The target is a bacterial NTP pyrophosphohydrolase MazG putative catalytic core domain-containing protein.

Target sequence: MDLVQLQKIVYQNKIEKGFNVTDIYQEFCLIQGELSEACEAYRKKKDDLGEELADVAIYLIGLSEILGINLEEEIMKKIEKNEKRIYENRDGVLVKVKE

Starting antibody Fv, numbered sequentially along each chain: VH: QVQLVQSGAEVKKPGASVKVSCKAFGYIFTDHGIHWVRQAPGQGLEWVGWIVPIIGNTNYAQKFQGRVTMTRDTSISTAYMELSRLRSDDTAVYYCARNSLEINALDIWGQGTMVTVSS VL: DIQMTQSPSSVSASVGDRVTIACRASESVLSMLNWYQQRPGKAPQLLIYAASKLHSGVPSRFSGSGSGTDFTLTINSLQPEDFATYYCQQSFSNSSTFGGGTKLEIK

A model of the two together, with the target as the first chain:
């Protein structure tokens, strides 16, 4: 199963359940909330961190489909761009100096 | 009432370009997609492409790649399809249709725009 | 591109008959399959979405079934206004495609 297929499956479930697919800001808020829950699960040593991270990914994948974004293509383009980017270390922080 | 209203019929020479407009009424234009579908005389429906009005993302059928450009102006709730390097087999009725994101289907169709390409 | 094959290409039937139209996808489209009706000289109209769900205002004599690659549209007790051309459309792929159409004519 590839990411293109996952986008369709996630989206199909959203419309079957009658979940929001039009309010884009609401979807961003849900992603932020799930990310906070995942961080809390890690900080409290809960054994459901994998499930919490999956929730973050599912919302992000769903938002990508709603916006007509092919997330796999965007990830691959970004990986290639990052491989070409030049950094230098300043006080322990990597700073972009060339794209 | 929810509707899509298209620009009027066009007659073009081979090699020219045509730009068809599609104005949305009665719904939030950026909440849904816009697809373009054509139908040559006596033939079936042929998908041309879509645009996602909220961010302007597009996807075109391979057959039209390089000849079609879909755009929109969200301030006037209008989508556009431009087809270049016209030839006689581009003669067709061109429809815009709303893709409802809530059902993933073309639930509102424009009236169609006849484009005739003749020498 | 996902090819959509409709059969039959035409059918002749009488008012009151039951008609079944088939649509086959070249690869799975899950349940992302829609049906449209087009009367002569008119724009298409949505009948069925998500393989089996009736669009608002569509008579209950229309029904859809199937998933994956094989889908059917059934019209029970044909009415005079049902003589039209019917198209399936997969909405799964980023490049959507239509079937070739099935023309339903009065016998």
């Amino acid at each position: 199963m590839d990411l293109v297929q996952l986008q369709k499956i996630v989206y199909q479930n959203k419309i079957e359940k009658g979940f929001n697919v039009t309010d884009i800001y609401q979807e961003f808020c849900l992603i932020q909330g799930e990310l906070s829950e995942a961080c809390e699960a890690y900080r409290k040593k809960k054994d459901d961190l994998g499930e919490e991270l999956a929730d973050v990914a599912i919302y992000l994948i769903g938002l990508s489909e709603i916006l007509g974004i092919n997330l796999e293509e965007e990830i691959m383009k970004k990986i290639e761009k990052n491989e070409k980017r030049i950094y230098e270390n300043r006080d322990g922080v990597l700073v972009k100096v060339k794209e | 009432q929810v509707q899509l209203v298209q620009s009027g019929a066009e007659v073009k020479k081979p090699g020219a370009s045509v730009k068809v407009s599609c104005k949305a009424f009665g719904y939030i234009f950026t909440d849904h997609g816009i697809h373009w579908v054509r139908q040559a005389p006596g033939q079936g429906l042929e998908w041309v492409g879509w645009i996602v009005p909220i961010i302007g993302n597009t996807n075109y059928a391979q057959k039209f790649q390089g000849r079609v450009t879909m755009t929109r102006d969200t301030s006037i709730s209008t989508a556009y399809m431009e087809l270049s390097r016209l030839r006689s087999d581009d003669t067709a009725v061109y429809y815009c249709a709303r893709n409802s994101l809530e059902i993933n289907a073309l639930d509102i169709w424009g009236q169609g725009t006849m484009v005739t390409v003749s020498s | 591109d996902i090819q959509m094959t409709q059969s039959p290409s035409s059918v002749s039937a009488s008012v009151g008959d039951r008609v079944t139209i088939a649509c086959r996808a070249s690869e799975s489209v899950l349940s992302m399959l829609n049906w449209y009706q087009q009367r002569p000289g008119k724009a298409p109209q949505l009948l069925i979405y998500a393989a089996s769900k009736l669009h608002s205002g569509v008579p209950s004599r229309f029904s859809g079934s199937g998933s994956g690659t094989d889908f059917t549209l059934t019209i029970n007790s044909l009415q005079p206004e049902d003589f039209a051309t019917y198209y399936c459309q997969q909405s799964f792929s980023n490049s959507s495609t239509f079937g070739g159409g099935t023309k339903l004519e009065i016998k």

All structures and outcomes here come from comparing computed models, and none is measured.

## Step 1: Heavy 101 and light 94

Would a variant with heavy Leu101Trp and light Asn94Asp be expected to bind less well than the starting design, our initial reference?

Prediction: Yes, far less well.

In the reference, the backbone of heavy Leu101 hydrogen-bonds to target Tyr11, and light Asn94 hydrogen-bonds to target Lys8. The variant cannot be placed reliably on the target, so neither substitution can be singled out.

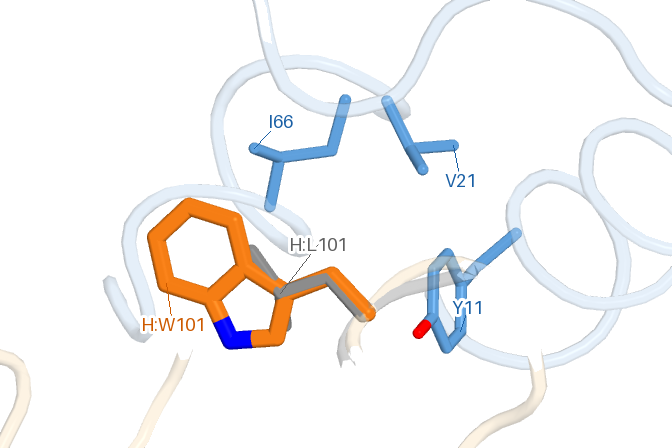
Heavy Leu101Trp overlaid on the reference pose, with the old side chain gray, the new one orange, and target Tyr11, Val21 and Ile66 blue. Each close-up shows one of several predicted models, with close polar atoms joined by dashes; the text goes by what most predictions agree on, which may be fewer bonds.

## Step 2: Heavy 33

Imagine a binder that differs from the reference only by heavy Gly33Arg. How would its modelled affinity compare?

Prediction: Higher, and it becomes the reference.

Glycine at this CDR-H1 position has no side chain and makes no lasting contact. Arginine hydrogen-bonds to the backbone of target Glu65, which probably outweighs the lost packing of heavy Glu102 against target Val21.

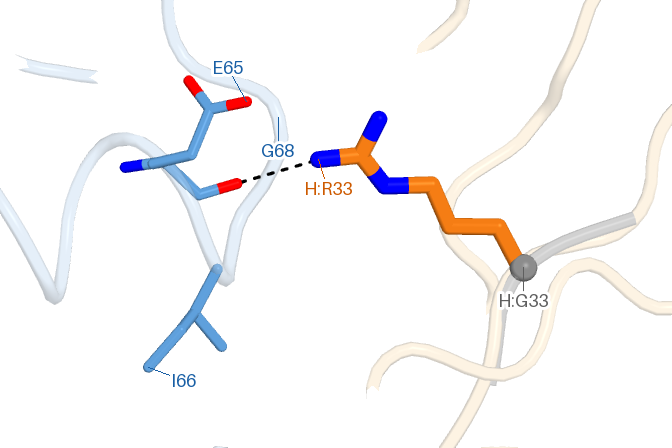
Heavy Gly33Arg with target Glu65, Ile66 and Gly68.

## Step 3: Heavy 104 and light 32

Going by predicted binding, would I regret ordering heavy Asn104Ile with light Met32Tyr?

Prediction: Probably; binding gets far worse.

Both original residues lie against a target helix, heavy Asn104 at target Tyr11 and light Met32 at target Lys8 and Gln12. A branched isoleucine or a rigid ring may fit poorly there, but the variant yields no trustworthy arrangement to inspect.

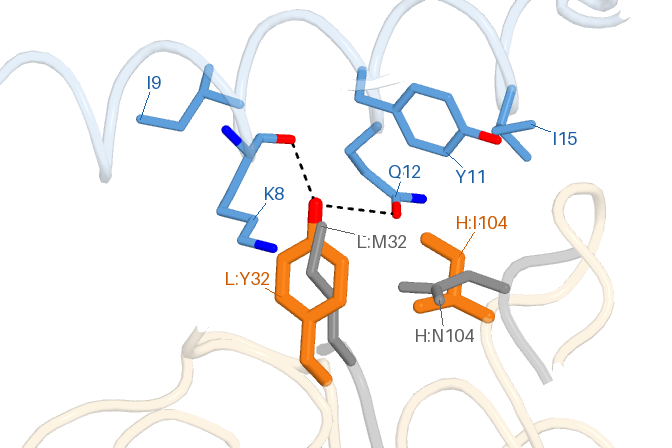
Light Met32Tyr and heavy Asn104Ile with target Lys8, Tyr11 and Gln12.

## Step 4: Heavy 33 and 101

What would you expect heavy Arg33Asn and heavy Leu101Trp to do to binding strength, if anything?

Prediction: Probably weaken it greatly.

The reference uses these positions to hydrogen-bond to target Glu65 and Tyr11, while the variant's placement is uncertain. Heavy Trp101 also appears in step 1, which casts suspicion on its bulk, although neither step isolates it.

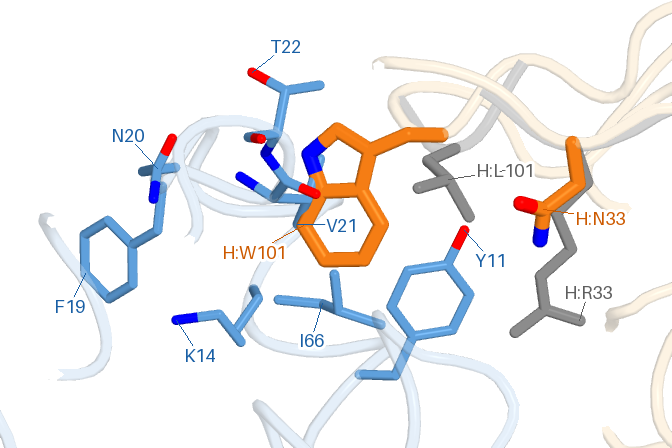
Heavy Leu101Trp and Arg33Asn overlaid on the reference pose, with target Tyr11, Val21, Thr22 and Ile66.

## Step 5: Heavy 57 and light 92

Does heavy Asn57Asp with light Phe92Gln represent an improvement in predicted binding?

Prediction: No, a large regression.

Heavy Asn57 in CDR-H2 hydrogen-bonds to the backbone of target Gly68. Light Phe92 in CDR-L3 rests against target Lys8 and bonds to it through its own backbone. No dependable complex emerges for the variant, so the fate of these contacts is unknown.

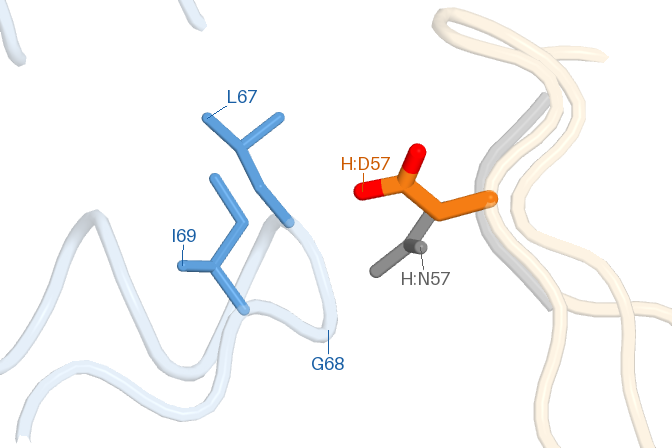
Heavy Asn57Asp overlaid on the reference pose, with target Leu67, Gly68 and Ile69.

## Step 6: Heavy 57

Would heavy Asn57Asp alone be expected to bind less well than the reference?

Prediction: Yes, less well.

The bond to target Gly68 disappears, and aspartate only grazes target Leu67, Gly68 and Ile69. Asparagine can donate a hydrogen bond to a backbone carbonyl and charged aspartate cannot, a likely reason for the loss. The larger drop in step 5 suggests that light Phe92Gln adds its own cost there.

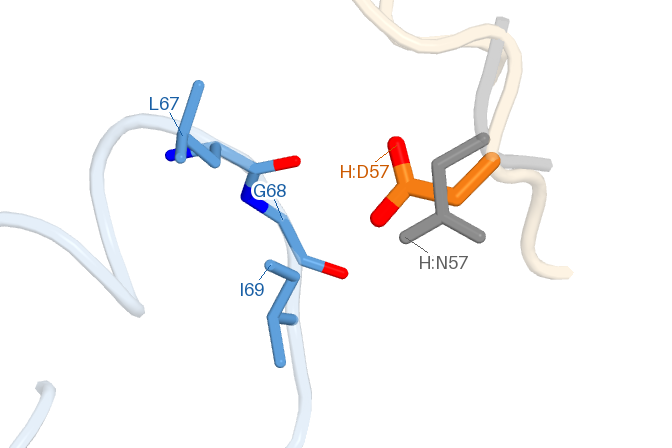
Heavy Asn57Asp with target Leu67, Gly68 and Ile69.

## Step 7: Heavy 101 and 102, light 94

Imagine the reference with heavy Leu101Lys, heavy Glu102Pro and light Asn94Ser. How would its computed affinity compare?

Prediction: Far lower.

In the reference, heavy Leu101 and light Asn94 bond to target Tyr11 and Lys8, while heavy Glu102 skims target Ile15, Val21 and Thr22. A new charge, a proline constraining CDR-H3 or a shorter light-chain side chain could each hurt, but the model is too uncertain to separate them.

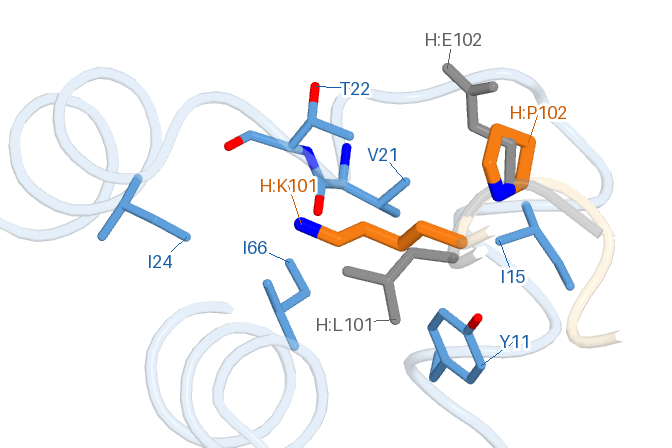
Heavy Leu101Lys and Glu102Pro overlaid on the reference pose, with target Tyr11, Ile15, Val21 and Thr22.

## Step 8: Heavy 101

Is heavy Leu101Arg something I'd regret ordering, judging by modelled binding?

Prediction: Probably; binding gets worse.

Arginine keeps the backbone bond to target Tyr11 and adds packing against target Val21, Thr22 and Ile66. Heavy Glu102 replaces heavy Asp31 against target Thr22. The added contact may fail to repay the cost of bringing a charge among largely nonpolar neighbours.

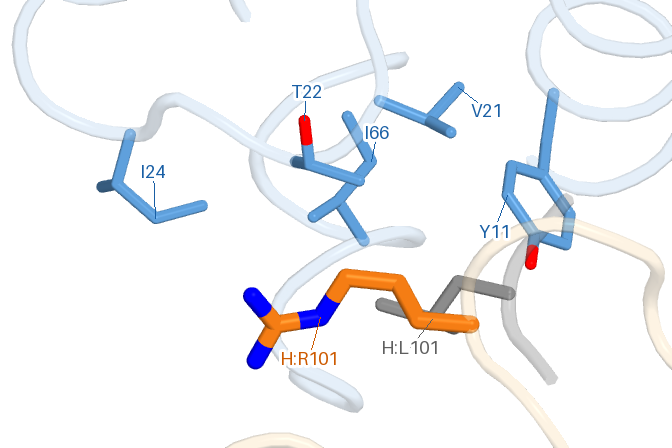
Heavy Leu101Arg with target Tyr11, Val21, Thr22 and Ile66.

## Step 9: Heavy 100 and light 91

What effect on binding would you expect from heavy Ser100Asn with light Ser91Thr?

Prediction: Probably stronger binding, and both substitutions join the reference.

Heavy 100 only brushes target Tyr11 before and after, and light 91 has no consistent target contact either way. Elsewhere, heavy Asn57 gains a hydrogen bond to the backbone of target Leu67. The substituted residues' own contacts do not explain the gain, which may come indirectly through loop shape.

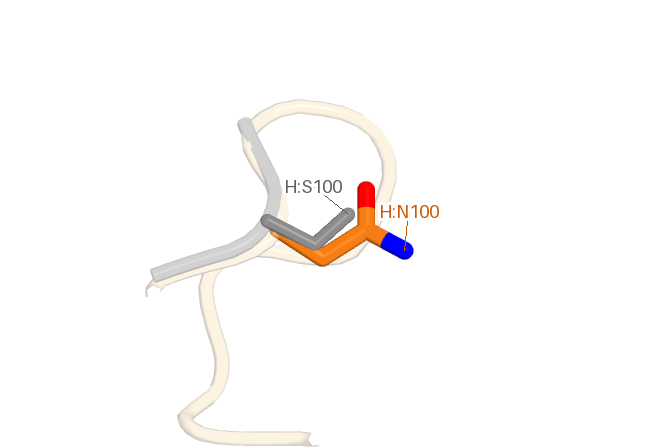
Heavy Ser100Asn, with no target residue near enough to draw.

## Step 10: Light 30

Does light Leu30His improve predicted binding?

Prediction: No; binding is about the same, and the reference stays.

Leucine and histidine at this CDR-L1 position both scarcely reach target Ile9, which may be why the exchange matters little. Light Met32 gains packing against target Ile9 without evident benefit.

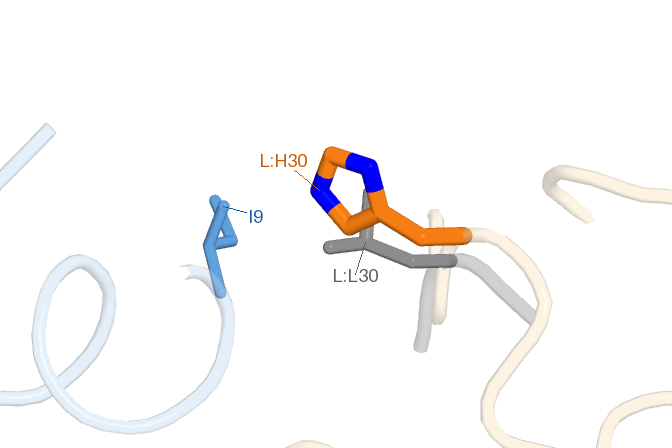
Light Leu30His with target Ile9.

## Step 11: Heavy 101

Would the heavy Leu101Phe variant be expected to bind less well than the reference?

Prediction: Yes, less well.

Phenylalanine retains the backbone bond to target Tyr11 and adds contact with target Val21, but heavy Arg33 now lies near target Lys8, another positive charge. That repulsion or an awkward fit of the ring may be responsible. Being nonpolar is apparently not enough here.

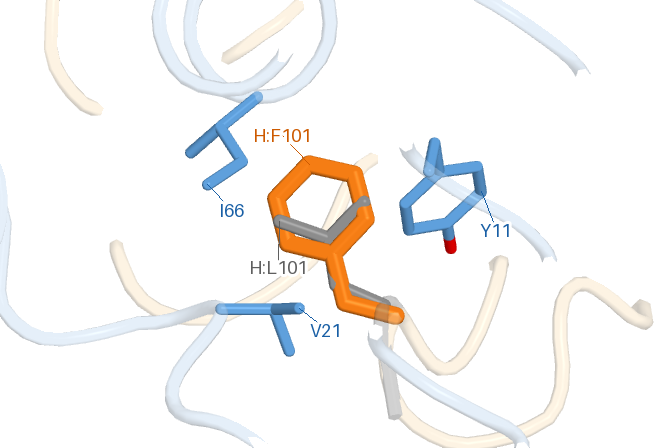
Heavy Leu101Phe with target Tyr11, Val21 and Ile66.

## Step 12: Heavy 31 and 55

Suppose only heavy Asp31Ala and heavy Ile55Thr separate a variant from the reference. How would its modelled affinity compare?

Prediction: Lower.

Alanine meets target Thr22, as aspartate does. Heavy Ile55 lies against target Leu67 and Ile69, whereas threonine keeps Leu67, bonds to its backbone and loses Ile69. The new bond may not compensate for the lost hydrophobic contact, although heavy 31 could also contribute.

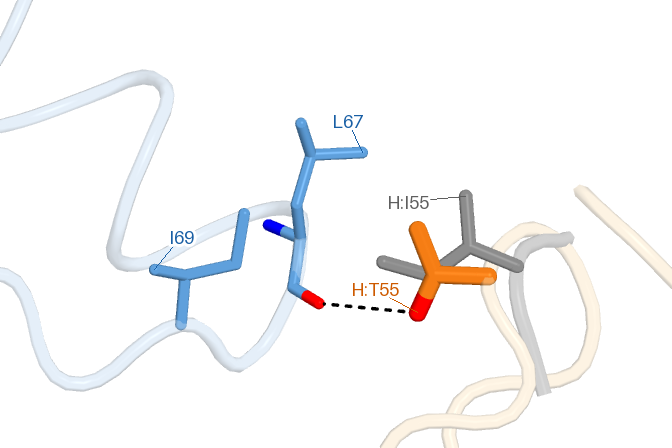
Heavy Ile55Thr with target Leu67 and Ile69.

## Step 13: Heavy 31 and 55

On predicted binding, would I regret ordering heavy Asp31Tyr with heavy Ile55Phe?

Prediction: Probably; binding weakens.

Tyrosine preserves the contact with target Thr22, which heavy Glu102 now also meets. Phenylalanine, however, loses isoleucine's hold on target Leu67 and Ile69. This suggests that shape matters at heavy 55, though the substitution is not tested alone.

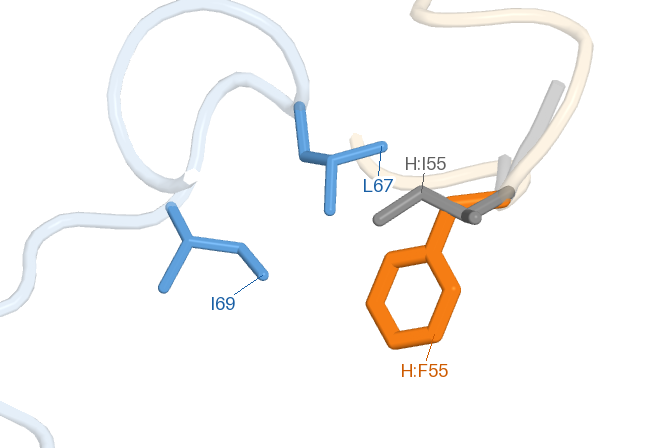
Heavy Ile55Phe with target Leu67 and Ile69.

## Step 14: Heavy 33 and 101, light 30

What would you expect heavy Arg33Trp, heavy Leu101Met and light Leu30Phe to do to binding strength?

Prediction: Probably strengthen it, and all three enter the reference.

Heavy Arg33 has both a salt bridge with target Glu65 and a bond to its backbone. Tryptophan trades these for a hydrogen bond to the backbone of target Ile66 and packing against target Ile66 and Gly68, making use of its indole NH and broad ring.

Heavy Met101 keeps the backbone bond to target Tyr11 and now also nestles against it. Light Phe30 makes firm contact with target Ile9, which leucine hardly reaches. Better nonpolar packing is a plausible explanation, but no single substitution can take the credit.

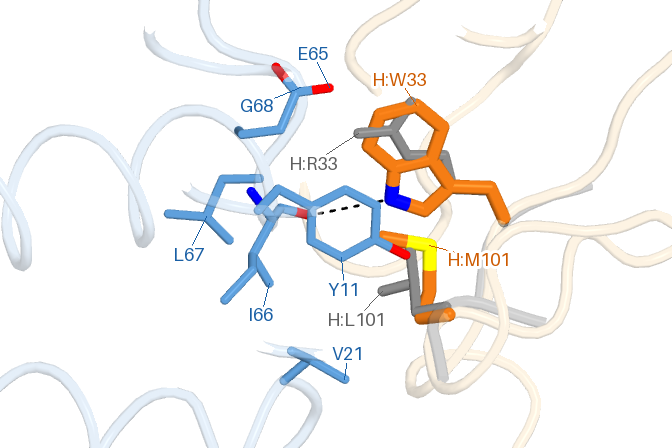
Heavy Arg33Trp and Leu101Met with target Tyr11, Glu65, Ile66 and Gly68.

## Step 15: Heavy 33 and 55

Is heavy Trp33Tyr with heavy Ile55Val an improvement in computed binding?

Prediction: No, a regression.

Tyrosine bonds to the backbone of target Glu65 and Gly68 instead of Ile66, and lacks tryptophan's packing. Valine still meets target Leu67 but no longer Ile69. Both smaller side chains give up nonpolar contact, and either could account for the decline.

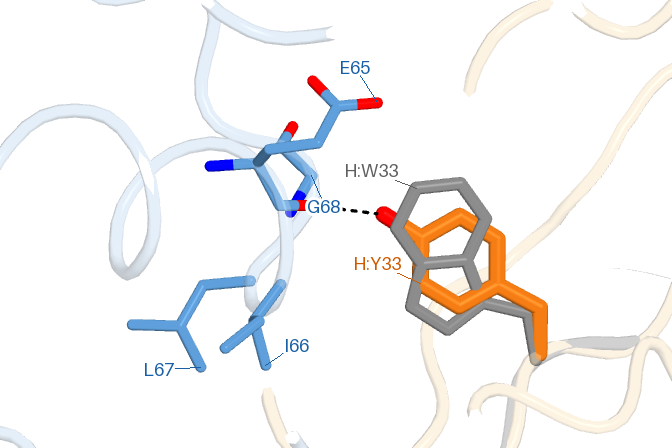
Heavy Trp33Tyr with target Glu65, Ile66 and Gly68.

## Step 16: Heavy 101

Would the heavy Met101Lys variant be expected to bind less well than the reference?

Prediction: Yes, far less well.

The backbone bond to target Tyr11 survives, but the packing against it goes. Heavy Trp33 also stops packing against target Ile66, and heavy Glu102 replaces heavy Asp31 at target Thr22. Lysine is flexible and unbranched like methionine, so charge is the likely problem, in keeping with arginine in step 8.

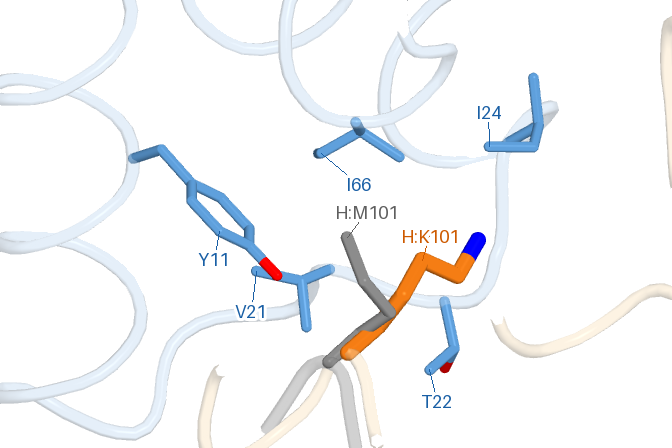
Heavy Met101Lys with target Tyr11, Val21, Thr22 and Ile66.

## What the predictions favor

The best design overall is the step 14 variant, predicted to bind far better than the start, with a confidently modelled interface. It differs from the start by heavy Gly33Trp, Ser100Asn and Leu101Met, and light Leu30Phe and Ser91Thr.

Final sequence: VH: QVQLVQSGAEVKKPGASVKVSCKAFGYIFTDHWIHWVRQAPGQGLEWVGWIVPIIGNTNYAQKFQGRVTMTRDTSISTAYMELSRLRSDDTAVYYCARNNMEINALDIWGQGTMVTVSS VL: DIQMTQSPSSVSASVGDRVTIACRASESVFSMLNWYQQRPGKAPQLLIYAASKLHSGVPSRFSGSGSGTDFTLTINSLQPEDFATYYCQQTFSNSSTFGGGTKLEIK

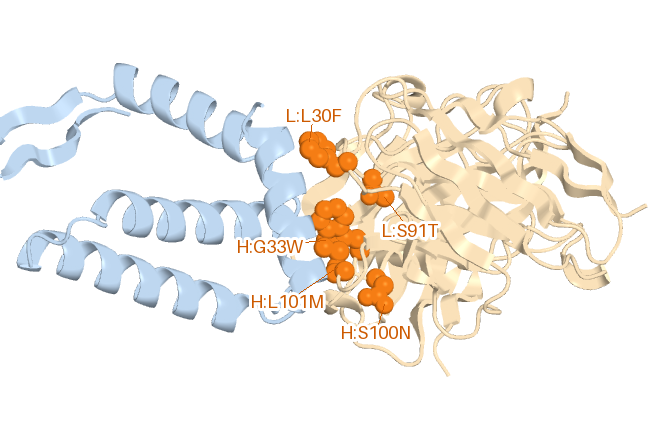
The whole final complex, with the target pale blue, the binder pale orange and the side chains that differ from the start as orange spheres.

Around target Ile66 to Ile69, the predictions favor hydrophobic packing combined with hydrogen bonds to the target backbone. That means tryptophan at heavy 33, isoleucine at heavy 55 and a neutral donor, asparagine, at heavy 57. Heavy Trp50 and Val52 add packing there, and heavy Ile54 meets target Ile24, though none of these three is varied.

At target Tyr11, they favor an uncharged, nonaromatic side chain at heavy 101, with methionine in the best design, alongside heavy Asn104, which also bonds to target Gln12. Around target Lys8 and Ile9, light Phe30, Met32 and Phe92 supply nonpolar surface and light Asn94 a hydrogen bond. Heavy Asn100 and light Thr91 are favored as a pair, despite little direct contact.

The clearest things to avoid are a positive charge or phenylalanine at heavy 101 and aspartate at heavy 57. Tryptophan at heavy 101 and the replacements tried at heavy 31, 55, 102 and 104 and light 32, 92 and 94 also appear in poorer variants, but only in combination, so those cautions are less certain.